Mutations in a minibinder against exonuclease SbcC

The target was exonuclease SbcC from Betaproteobacteria, possibly a single domain of it.

Target sequence: MEVAATPLEQRLARLVVKNEVGLGGLASADQALAFALVWRVLPAGTTHSEPGINAQLKAALSGAAAWLDVDHVELRRWLVDSGWLWRDGWGREYRRVEPEGLTAEQGELAAALQALDAEAWVAGQRRRHQAAREQRRRLHAHGGQAA

Starting binder sequence: DLERRIREFRRRIREAARELERARREFRRQRLSRRQREEAERLLNYMKSSVGFLEDSLRELEQGEGRPENIEKHFRRFEEVRREVREIFRRARQ

Folding the sequences together gives this model.
Amino acid sequence: MEVAATPLEQRLARLVVKNEVGLGGLASADQALAFALVWRVLPAGTTHSEPGINAQLKAALSGAAAWLDVDHVELRRWLVDSGWLWRDGWGREYRRVEPEGLTAEQGELAAALQALDAEAWVAGQRRRHQAAREQRRRLHAHGGQAA
Amino acid sequence: DLERRIREFRRRIREAARELERARREFRRQRLSRRQREEAERLLNYMKSSVGFLEDSLRELEQGEGRPENIEKHFRRFEEVRREVREIFRRARQ
């Protein structure tokens, strides 16, 4: 039996193929998916300094989250304010919030994404999207020439 | 030259924080439709977050890790959102 994409996977697939997406303009459900995706690729159980978490967030923004148009400062603050990233009171230590510390809704998103190889999955979605665009471009070029 | 740029950014961030507070006070006084209230609240929350982005970005610049261009981008986005909020309030007064 062929495995069907879940509604969450379908919605996420439509997001990750975009470019230059600002977090402030996203609907709440789409923001939550973006945050869950970043959360999924952060190292679990590791306590980071601020430069350390910045490096992890920059890496995410160069990989699975490359479709977002935010810097690490905005992303870090969104994640802390939303409860996906923990920060001590002084900004010296950061940690990915463990699944047990997430809300029920966040936990459902985290669980849904846990089964995905997030980096490979996003890269695959973007490659398929780009291939489809190239095919349409080639078809238009051939049609224009024939006309 | 860097010290001058940091002082100027700090001044502009203080201005942004004051603009946020003025917008919040106006929001409390306005008679908005349900849709207008929800939109204004979302935009005001973003403005509040943007002041935080600005403050954090300036701190990184002071530490030698940030770039002025990142701060300018945050200012541009703040002003865009502020303009949208002001338009909601203007329409509500008509």
């Amino acid at each position: 039996m062929e495995v069907a994409a879940t509604p969450l996977e379908q919605r996420l697939a439509r997001l990750v193929v975009k470019n230059e997406v600002g977090l402030g303009g996203l609907a709440s459900a789409d923001q939550a998916l973006a945050f869950a995706l970043v959360w999924r690729v952060l190292p679990a159980g590791t306590t980071h300094s601020e430069p350390g978490i910045n490096a992890q967030l920059k890496a995410a923004l160069s990989g699975a989250a490359a479709w977002l148009d935010v810097d690490h400062v905005e992303l870090r603050r969104w994640l802390v304010d939303s409860g996906w990233l923990w920060r001590d009171g002084w900004g010296r230590e950061y940690r990915r919030v463990e699944p047990e510390g997430l809300t029920a809704e966040q936990g459902e998103l985290a669980a849904a994404l846990q089964a995905l190889d997030a980096e490979a999955w996003v890269a695959g979605q973007r490659r398929r999207h780009q291939a489809a665009r190239e095919q349409r471009r080639r078809l238009h070029a051939h049609g224009g020439q024939a006309a | 030259d860097l010290e001058r740029r940091i002082r100027e950014f700090r001044r502009r961030i203080r201005e942004a924080a004051r603009e946020l507070e003025r917008a919040r006070r106006e929001f409390r006084r306005q008679r908005l439709s349900r849709r207008q209230r929800e939109e204004a609240e979302r935009l005001l929350n973003y403005m509040k977050s943007s002041v935080g982005f600005l403050e954090d970005s300036l701190r990184e610049l002071e530490q030698g890790e940030g770039r002025p261009e990142n701060i300018e981008k945050h200012f541009r986005r703040f002003e865009e959102v502020r303009r949208e909020v002001r338009e909601i309030f203007r329409r509500a007064r008509q």

All structures and binding effects described here are computed predictions, not experimental findings.

1. As a variant of the starting binder, the design with lysine in place of His74 was predicted to bind equally well. From the binder's third helix, the histidine had hydrogen-bonded to target Asp71, and the lysine formed a salt bridge with the same carboxylate. One suitable partner had apparently replaced another, and the starting binder remained the running best.

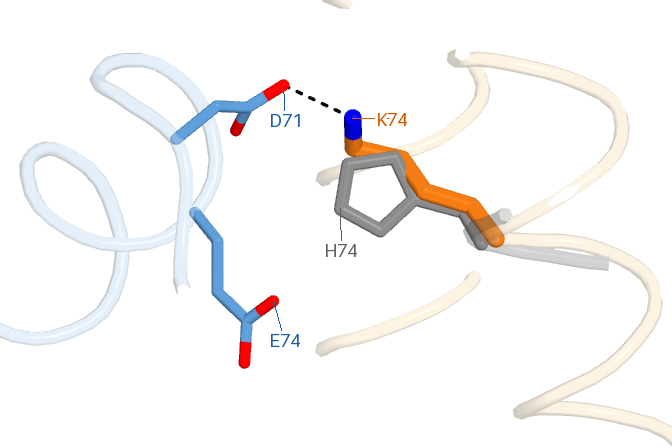
Lysine (new side chain, orange) in place of binder His74 (old side chain, gray), with target Asp71 and Glu74 (blue). Throughout, dashed lines are the polar contacts of just the one model drawn; the text goes by what most predictions agree on, which may be fewer bonds.

2. Carrying arginine in place of Gly52, the binder was greatly impaired in predicted binding relative to the running best. The glycine, in the second helix, had only grazed target Arg77, and the mutant could not be placed reliably on the target. A long, positive side chain may have crowded that arginine or been repelled by it.

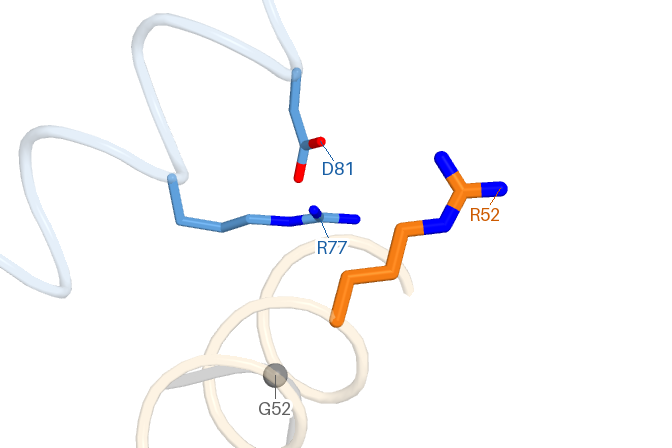
Arginine in place of binder Gly52, with target Arg77 and Asp81.

3. Alanine in place of Phe53 tended to worsen computed binding. The second-helix ring had rested against target Glu74, Arg77 and Trp78, whereas alanine reached only Glu74. Binder Ser49 gained packing on Trp78, but binder Glu60 stopped packing on target His72. A methyl group was probably too small to cover this patch.

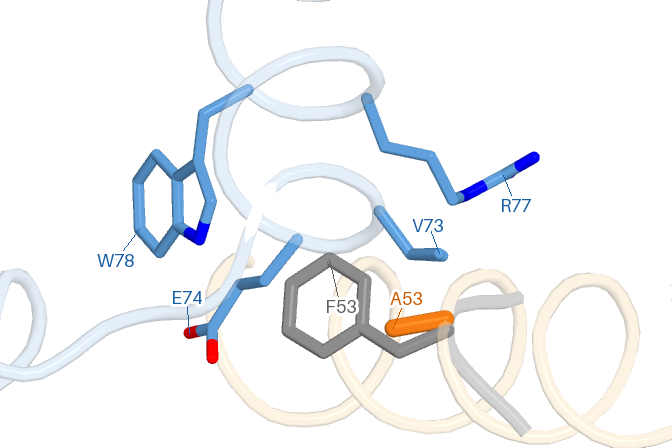
Alanine in place of binder Phe53, with target Val73, Glu74, Arg77 and Trp78.

4. As a variant of the running best, the design with isoleucine in place of Phe53 was a stronger predicted binder. Isoleucine packed against target Glu74 and Arg77 without reaching Trp78, and binder Tyr46 lost its hydrogen bond to Glu74. These losses do not explain the gain, although a compact, branched group may have fitted the hydrocarbon portions of the charged side chains better. This design became the running best.

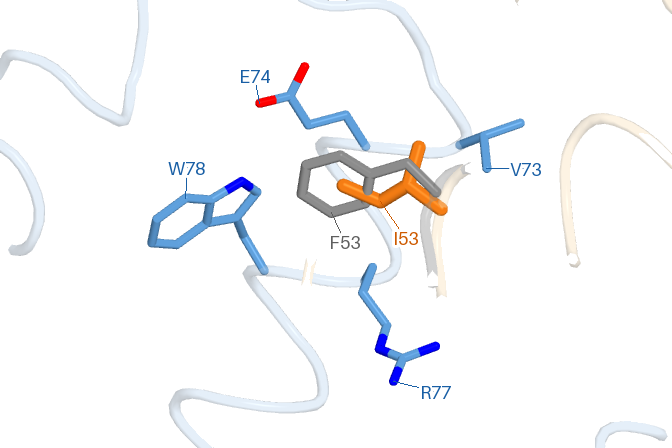
Isoleucine in place of binder Phe53, with target Val73, Glu74, Arg77 and Trp78.

5. Carrying asparagine in place of Asp56, the binder was impaired in modelled binding. The second-helix aspartate had formed salt bridges with target Arg76 and Arg77. The mutant adopted a different pose, with asparagine hydrogen-bonded to the backbone of target Gly24 and Leu26. Since the two side chains are similar in size, the negative charge probably helped fix the original orientation.

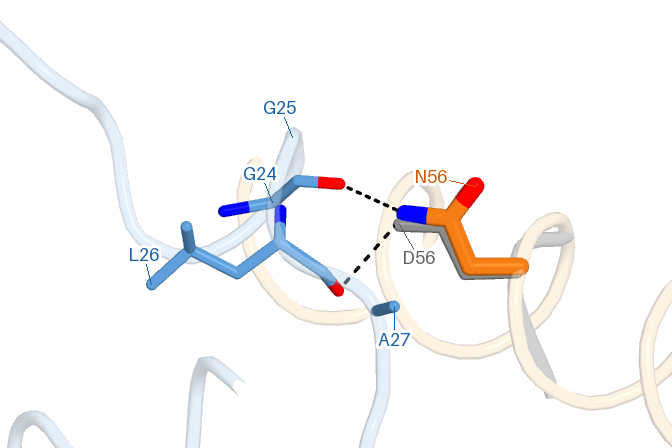
Asparagine in place of binder Asp56, with the old binder laid onto the new pose beside target Gly24, Gly25, Leu26 and Ala27.

6. Phenylalanine in place of Ser57 worsened predicted binding sharply. The serine, also in the second helix, had made only glancing contact with target Val73, and no dependable complex emerged for the mutant. Although valine is a natural partner for a nonpolar group, there was probably too little room for a ring.

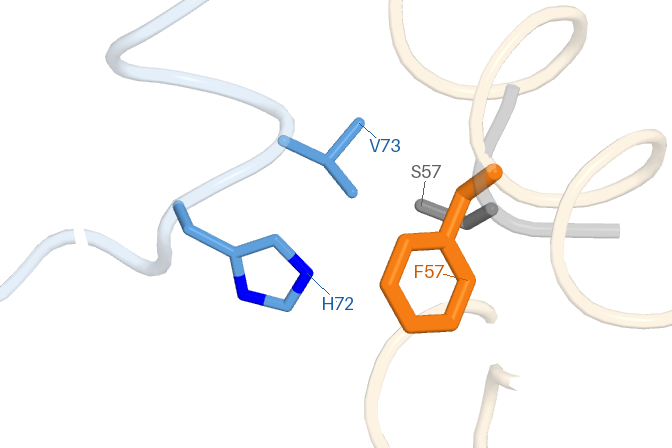
Phenylalanine in place of binder Ser57, with target His72 and Val73.

7. The design with glutamate in place of Arg24, phenylalanine in place of Ile53 and arginine in place of Asn70 was a weaker predicted binder than the running best. Position 24, in the first helix, had no persistent target contact in either form. Phenylalanine restored packing on target Trp78, and binder Tyr46 regained its hydrogen bond to target Glu74. In the third helix, Arg70 packed and formed a salt bridge with target Asp71, which asparagine had only brushed. The decline despite these additions agreed with the earlier preference for isoleucine, but could not be assigned to one mutation.

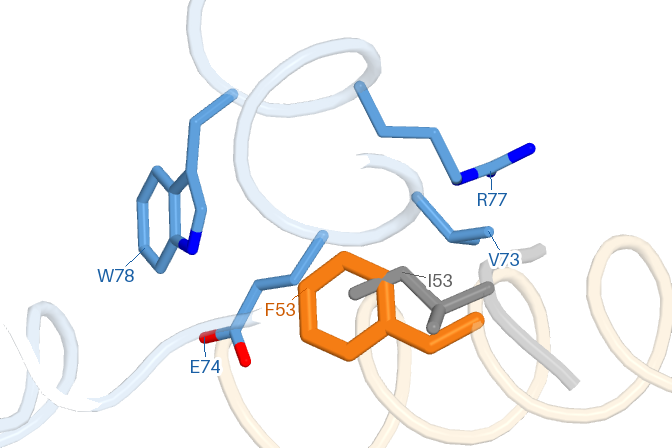
Phenylalanine in place of binder Ile53, with target Val73, Glu74, Arg77 and Trp78.

8. Carrying asparagine in place of His74, the binder was impaired in computed binding. The hydrogen bond to target Asp71 disappeared, leaving only a slight contact with target Glu74, while binder Glu60 gained packing on target Val73. Asparagine can donate hydrogen bonds, but perhaps lacked the reach of histidine or lysine.

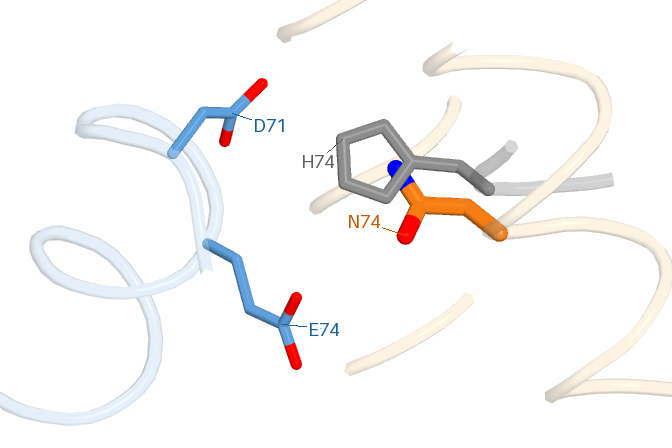
Asparagine in place of binder His74, with target Asp71 and Glu74.

9. Glutamine in place of Asn70 tended to leave predicted binding alone. Both amides merely skimmed target Asp71, so the extra methylene seemed to offer little. Binder Tyr46 recovered its hydrogen bond to target Glu74 without evident benefit, and the running best stayed as it was.

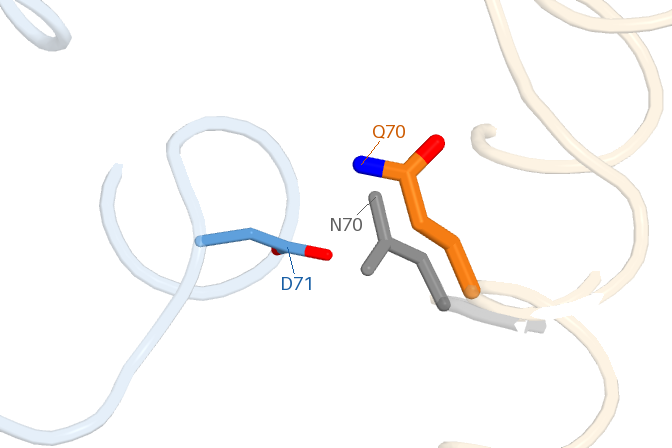
Glutamine in place of binder Asn70, with target Asp71.

10. The design with tyrosine in place of Asp56, leucine in place of Arg59 and asparagine in place of Glu60 was a much weaker predicted binder. Along the second helix, Asp56 had paired with target Arg76 and Arg77, and Arg59 with target Glu50, despite lying near the like-charged Arg76. Glu60 had hydrogen-bonded to target Asn54 and His72, packed on His72 and paired with Arg76. The mutant had no reliable pose, plausibly because this charged network was dismantled, though the individual effects were inseparable.

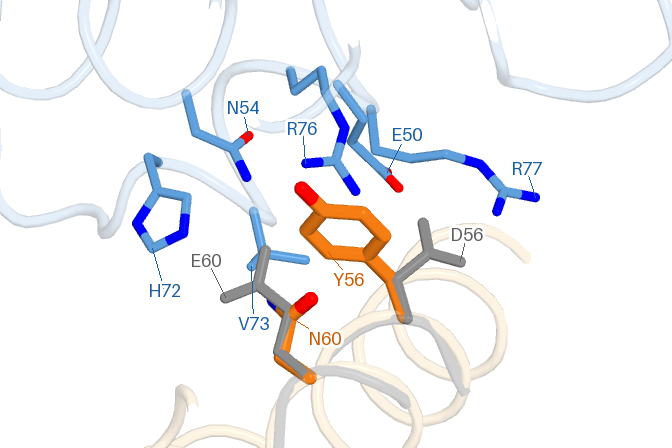
Asparagine in place of binder Glu60 and tyrosine in place of Asp56, laid onto the earlier pose beside target Glu50, Asn54, His72, Val73, Arg76 and Arg77.

11. Carrying glutamate in place of His74, the binder was severely impaired in modelled binding, and its placement became uncertain. The mutation put a carboxylate where histidine had hydrogen-bonded to target Asp71, near target Glu74. Repulsion from this acidic surface was the likely cause, given that lysine had been tolerated.

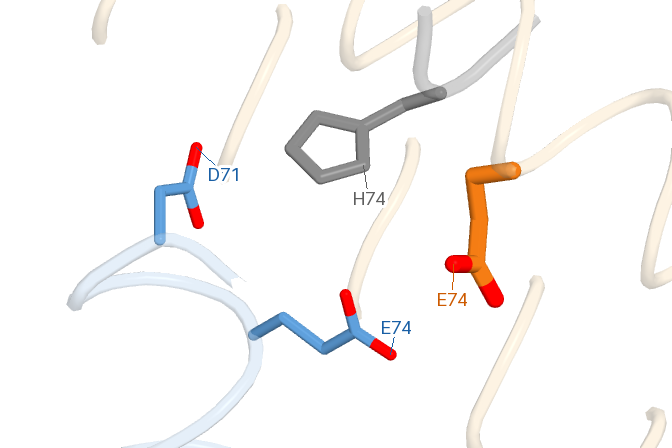
Glutamate in place of binder His74, with target Asp71 and Glu74.

12. Serine in place of Ile53, glutamate in place of Asp56 and tryptophan in place of Arg77 together greatly worsened predicted binding. The binder's Arg77, in the third helix, had hydrogen-bonded to the backbone of target Asp69 and formed a salt bridge with target Glu74. Tryptophan removed that charge, serine offered less nonpolar surface than isoleucine, and glutamate lengthened the partner of target Arg76 and Arg77. Any of these could have contributed to the absence of a convincing pose.

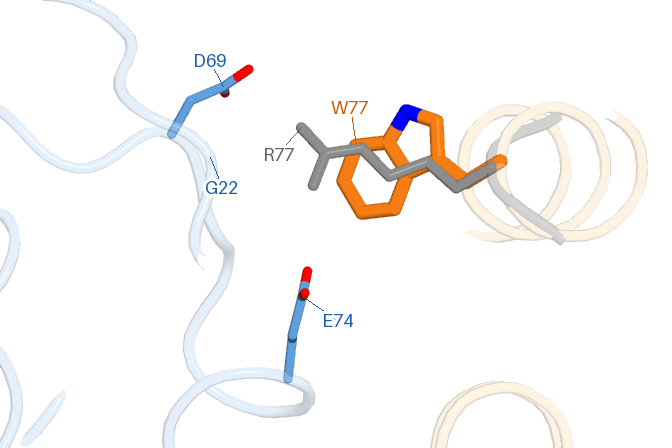
Tryptophan in place of binder Arg77, laid onto the earlier pose beside target Gly22, Asp69 and Glu74.

13. The design with lysine in place of Tyr46, methionine in place of Ile53 and glutamine in place of Arg77 was a far weaker predicted binder, with no well-defined pose. The second-helix tyrosine had packed on target Trp78, and the isoleucine on target Glu74 and Arg77. Both gave way to flexible chains, while glutamine could not preserve the binder's salt bridge from position 77 to Glu74. Packing and charge may both have suffered.

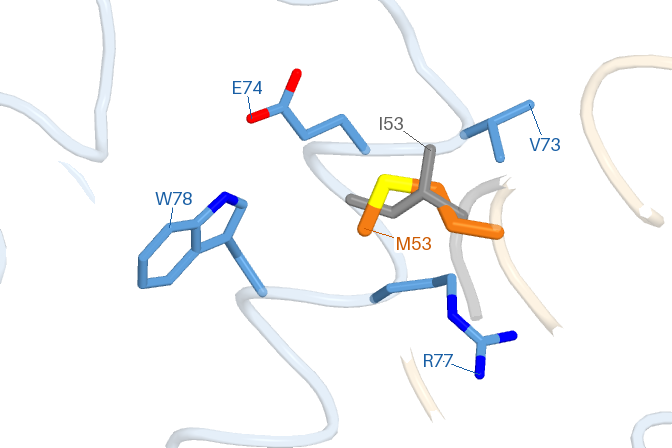
Methionine in place of binder Ile53, with target Val73, Glu74, Arg77 and Trp78.

14. Carrying alanine in place of His74, the binder was greatly impaired in computed binding. The hydrogen bond to target Asp71 was lost, and alanine kept no lasting target contact. Taken with the lysine, asparagine and glutamate designs, this suggested that the position needed a donor able to reach Asp71.

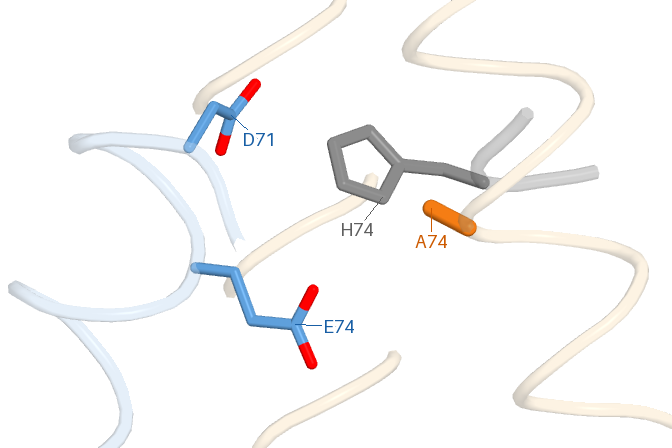
Alanine in place of binder His74, with target Asp71 and Glu74.

15. Threonine in place of Ser49 improved predicted binding by a large margin. The second-helix serine had lightly touched target Arg77 and Asp81, whereas threonine packed on target Trp78 and hydrogen-bonded to Asp81. Its added methyl probably supplied packing while helping to orient the hydroxyl. Elsewhere, binder Lys48 formed a salt bridge with Asp81, Glu60 packed on target Val73, and Arg59 approached the like-charged target Arg87. This design became the running best.

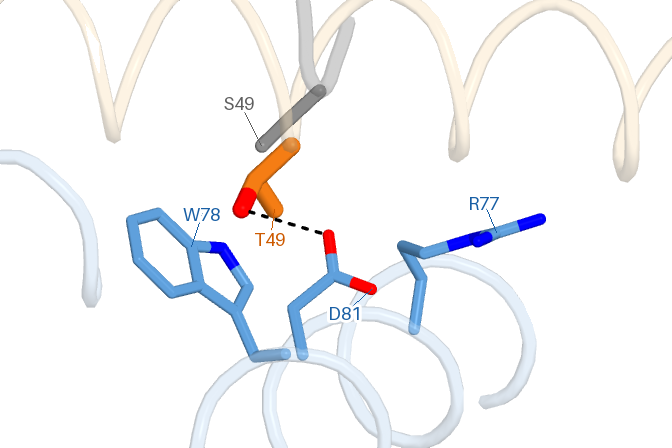
Threonine in place of binder Ser49, with target Arg77, Trp78 and Asp81.

16. The design with tyrosine in place of Ser50, lysine in place of Arg77 and glutamine in place of Glu84 was a stronger predicted binder than the running best. The second-helix serine had made no sustained target contact, but tyrosine packed on target Glu74 and Trp78 and hydrogen-bonded to Glu74. Lysine kept the salt bridge to Glu74 and restored the hydrogen bond to the backbone of target Asp69. Position 84, in the third helix, remained without a steady partner. Binder Tyr46 gained a hydrogen bond to target Gln31, while the Lys48 salt bridge and the approach of Arg59 to target Arg87 disappeared. Tyrosine was a plausible contributor, but was not tested alone. All three mutations entered the running best.

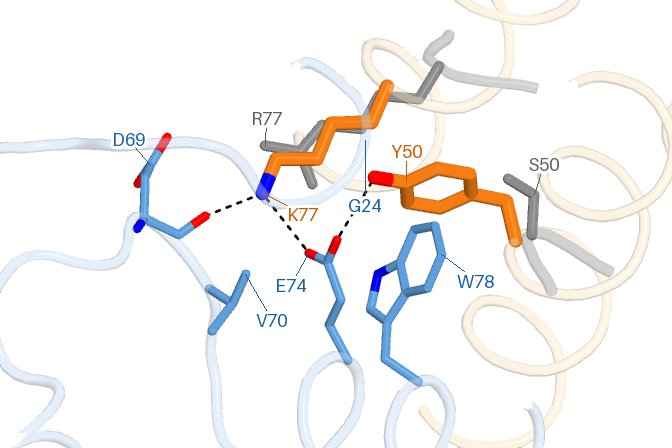
Lysine in place of binder Arg77 and tyrosine in place of Ser50, with target Gly24, Asp69, Val70, Glu74 and Trp78.

17. Carrying histidine in place of Thr49, tryptophan in place of Ile53 and histidine in place of Asn70, the binder was greatly impaired in modelled binding and could not be positioned with confidence. Threonine had engaged target Trp78 and Asp81, isoleucine had packed on target Glu74 and Arg77, and asparagine had grazed target Asp71. Rings at the adjacent helical turns of positions 49 and 53 may have overfilled the interface, although no mutation was isolated.

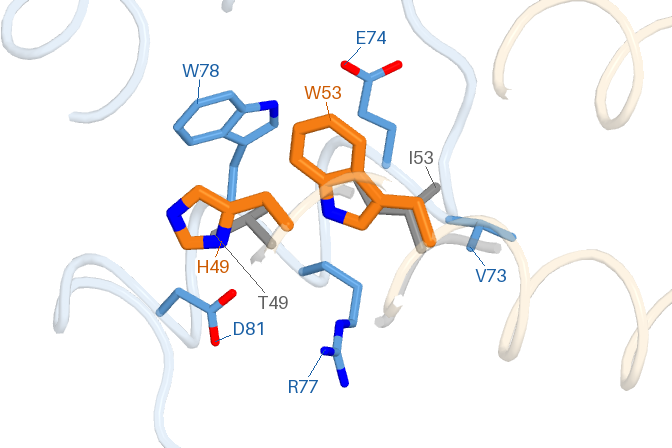
Tryptophan in place of binder Ile53 and histidine in place of Thr49, with target Val73, Glu74, Arg77, Trp78 and Asp81.

Design 16 was the best overall, with a confidently modelled interface and far stronger predicted binding than the starting binder. It carried forward Thr49, Tyr50, Ile53, Lys77 and Gln84.

Final binder sequence: DLERRIREFRRRIREAARELERARREFRRQRLSRRQREEAERLLNYMKTYVGILEDSLRELEQGEGRPENIEKHFRKFEEVRRQVREIFRRARQ

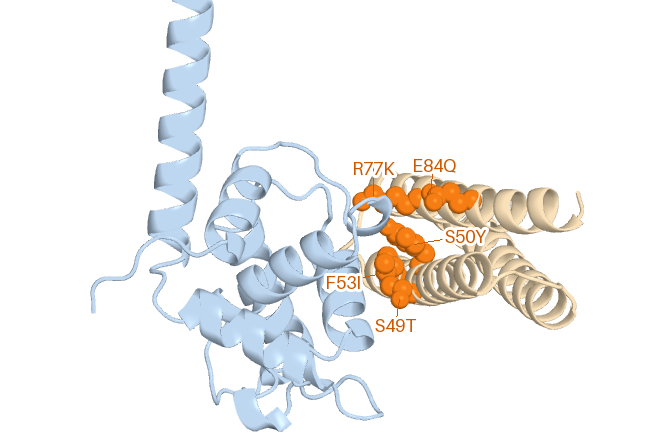
The final complex, with the target in pale blue, the binder in pale orange and side chains that differ from the start as orange spheres.

The predictions favored close packing by the binder's second helix around target Glu74, Arg77 and Trp78. Isoleucine suited position 53, and threonine at 49 combined packing on Trp78 with a hydrogen bond to target Asp81. Tyrosines at 46 and 50 added aromatic surface and hydrogen bonds, though neither was tested alone.

Around this core, the models favored complementary polar groups: aspartate at 56 for target Arg76 and Arg77, and histidine or lysine at 74 for target Asp71. The best design also retained Arg59 against target Glu50, Glu60 against target Asn54 and His72, Lys73 against target Asp69, and a positive side chain at 77 against target Glu74, although their separate contributions were not established. The predictions argued against bulky replacements for binder Gly52 and Ser57, alanine at 53, loss of the charge at 56, and a short or acidic side chain at 74.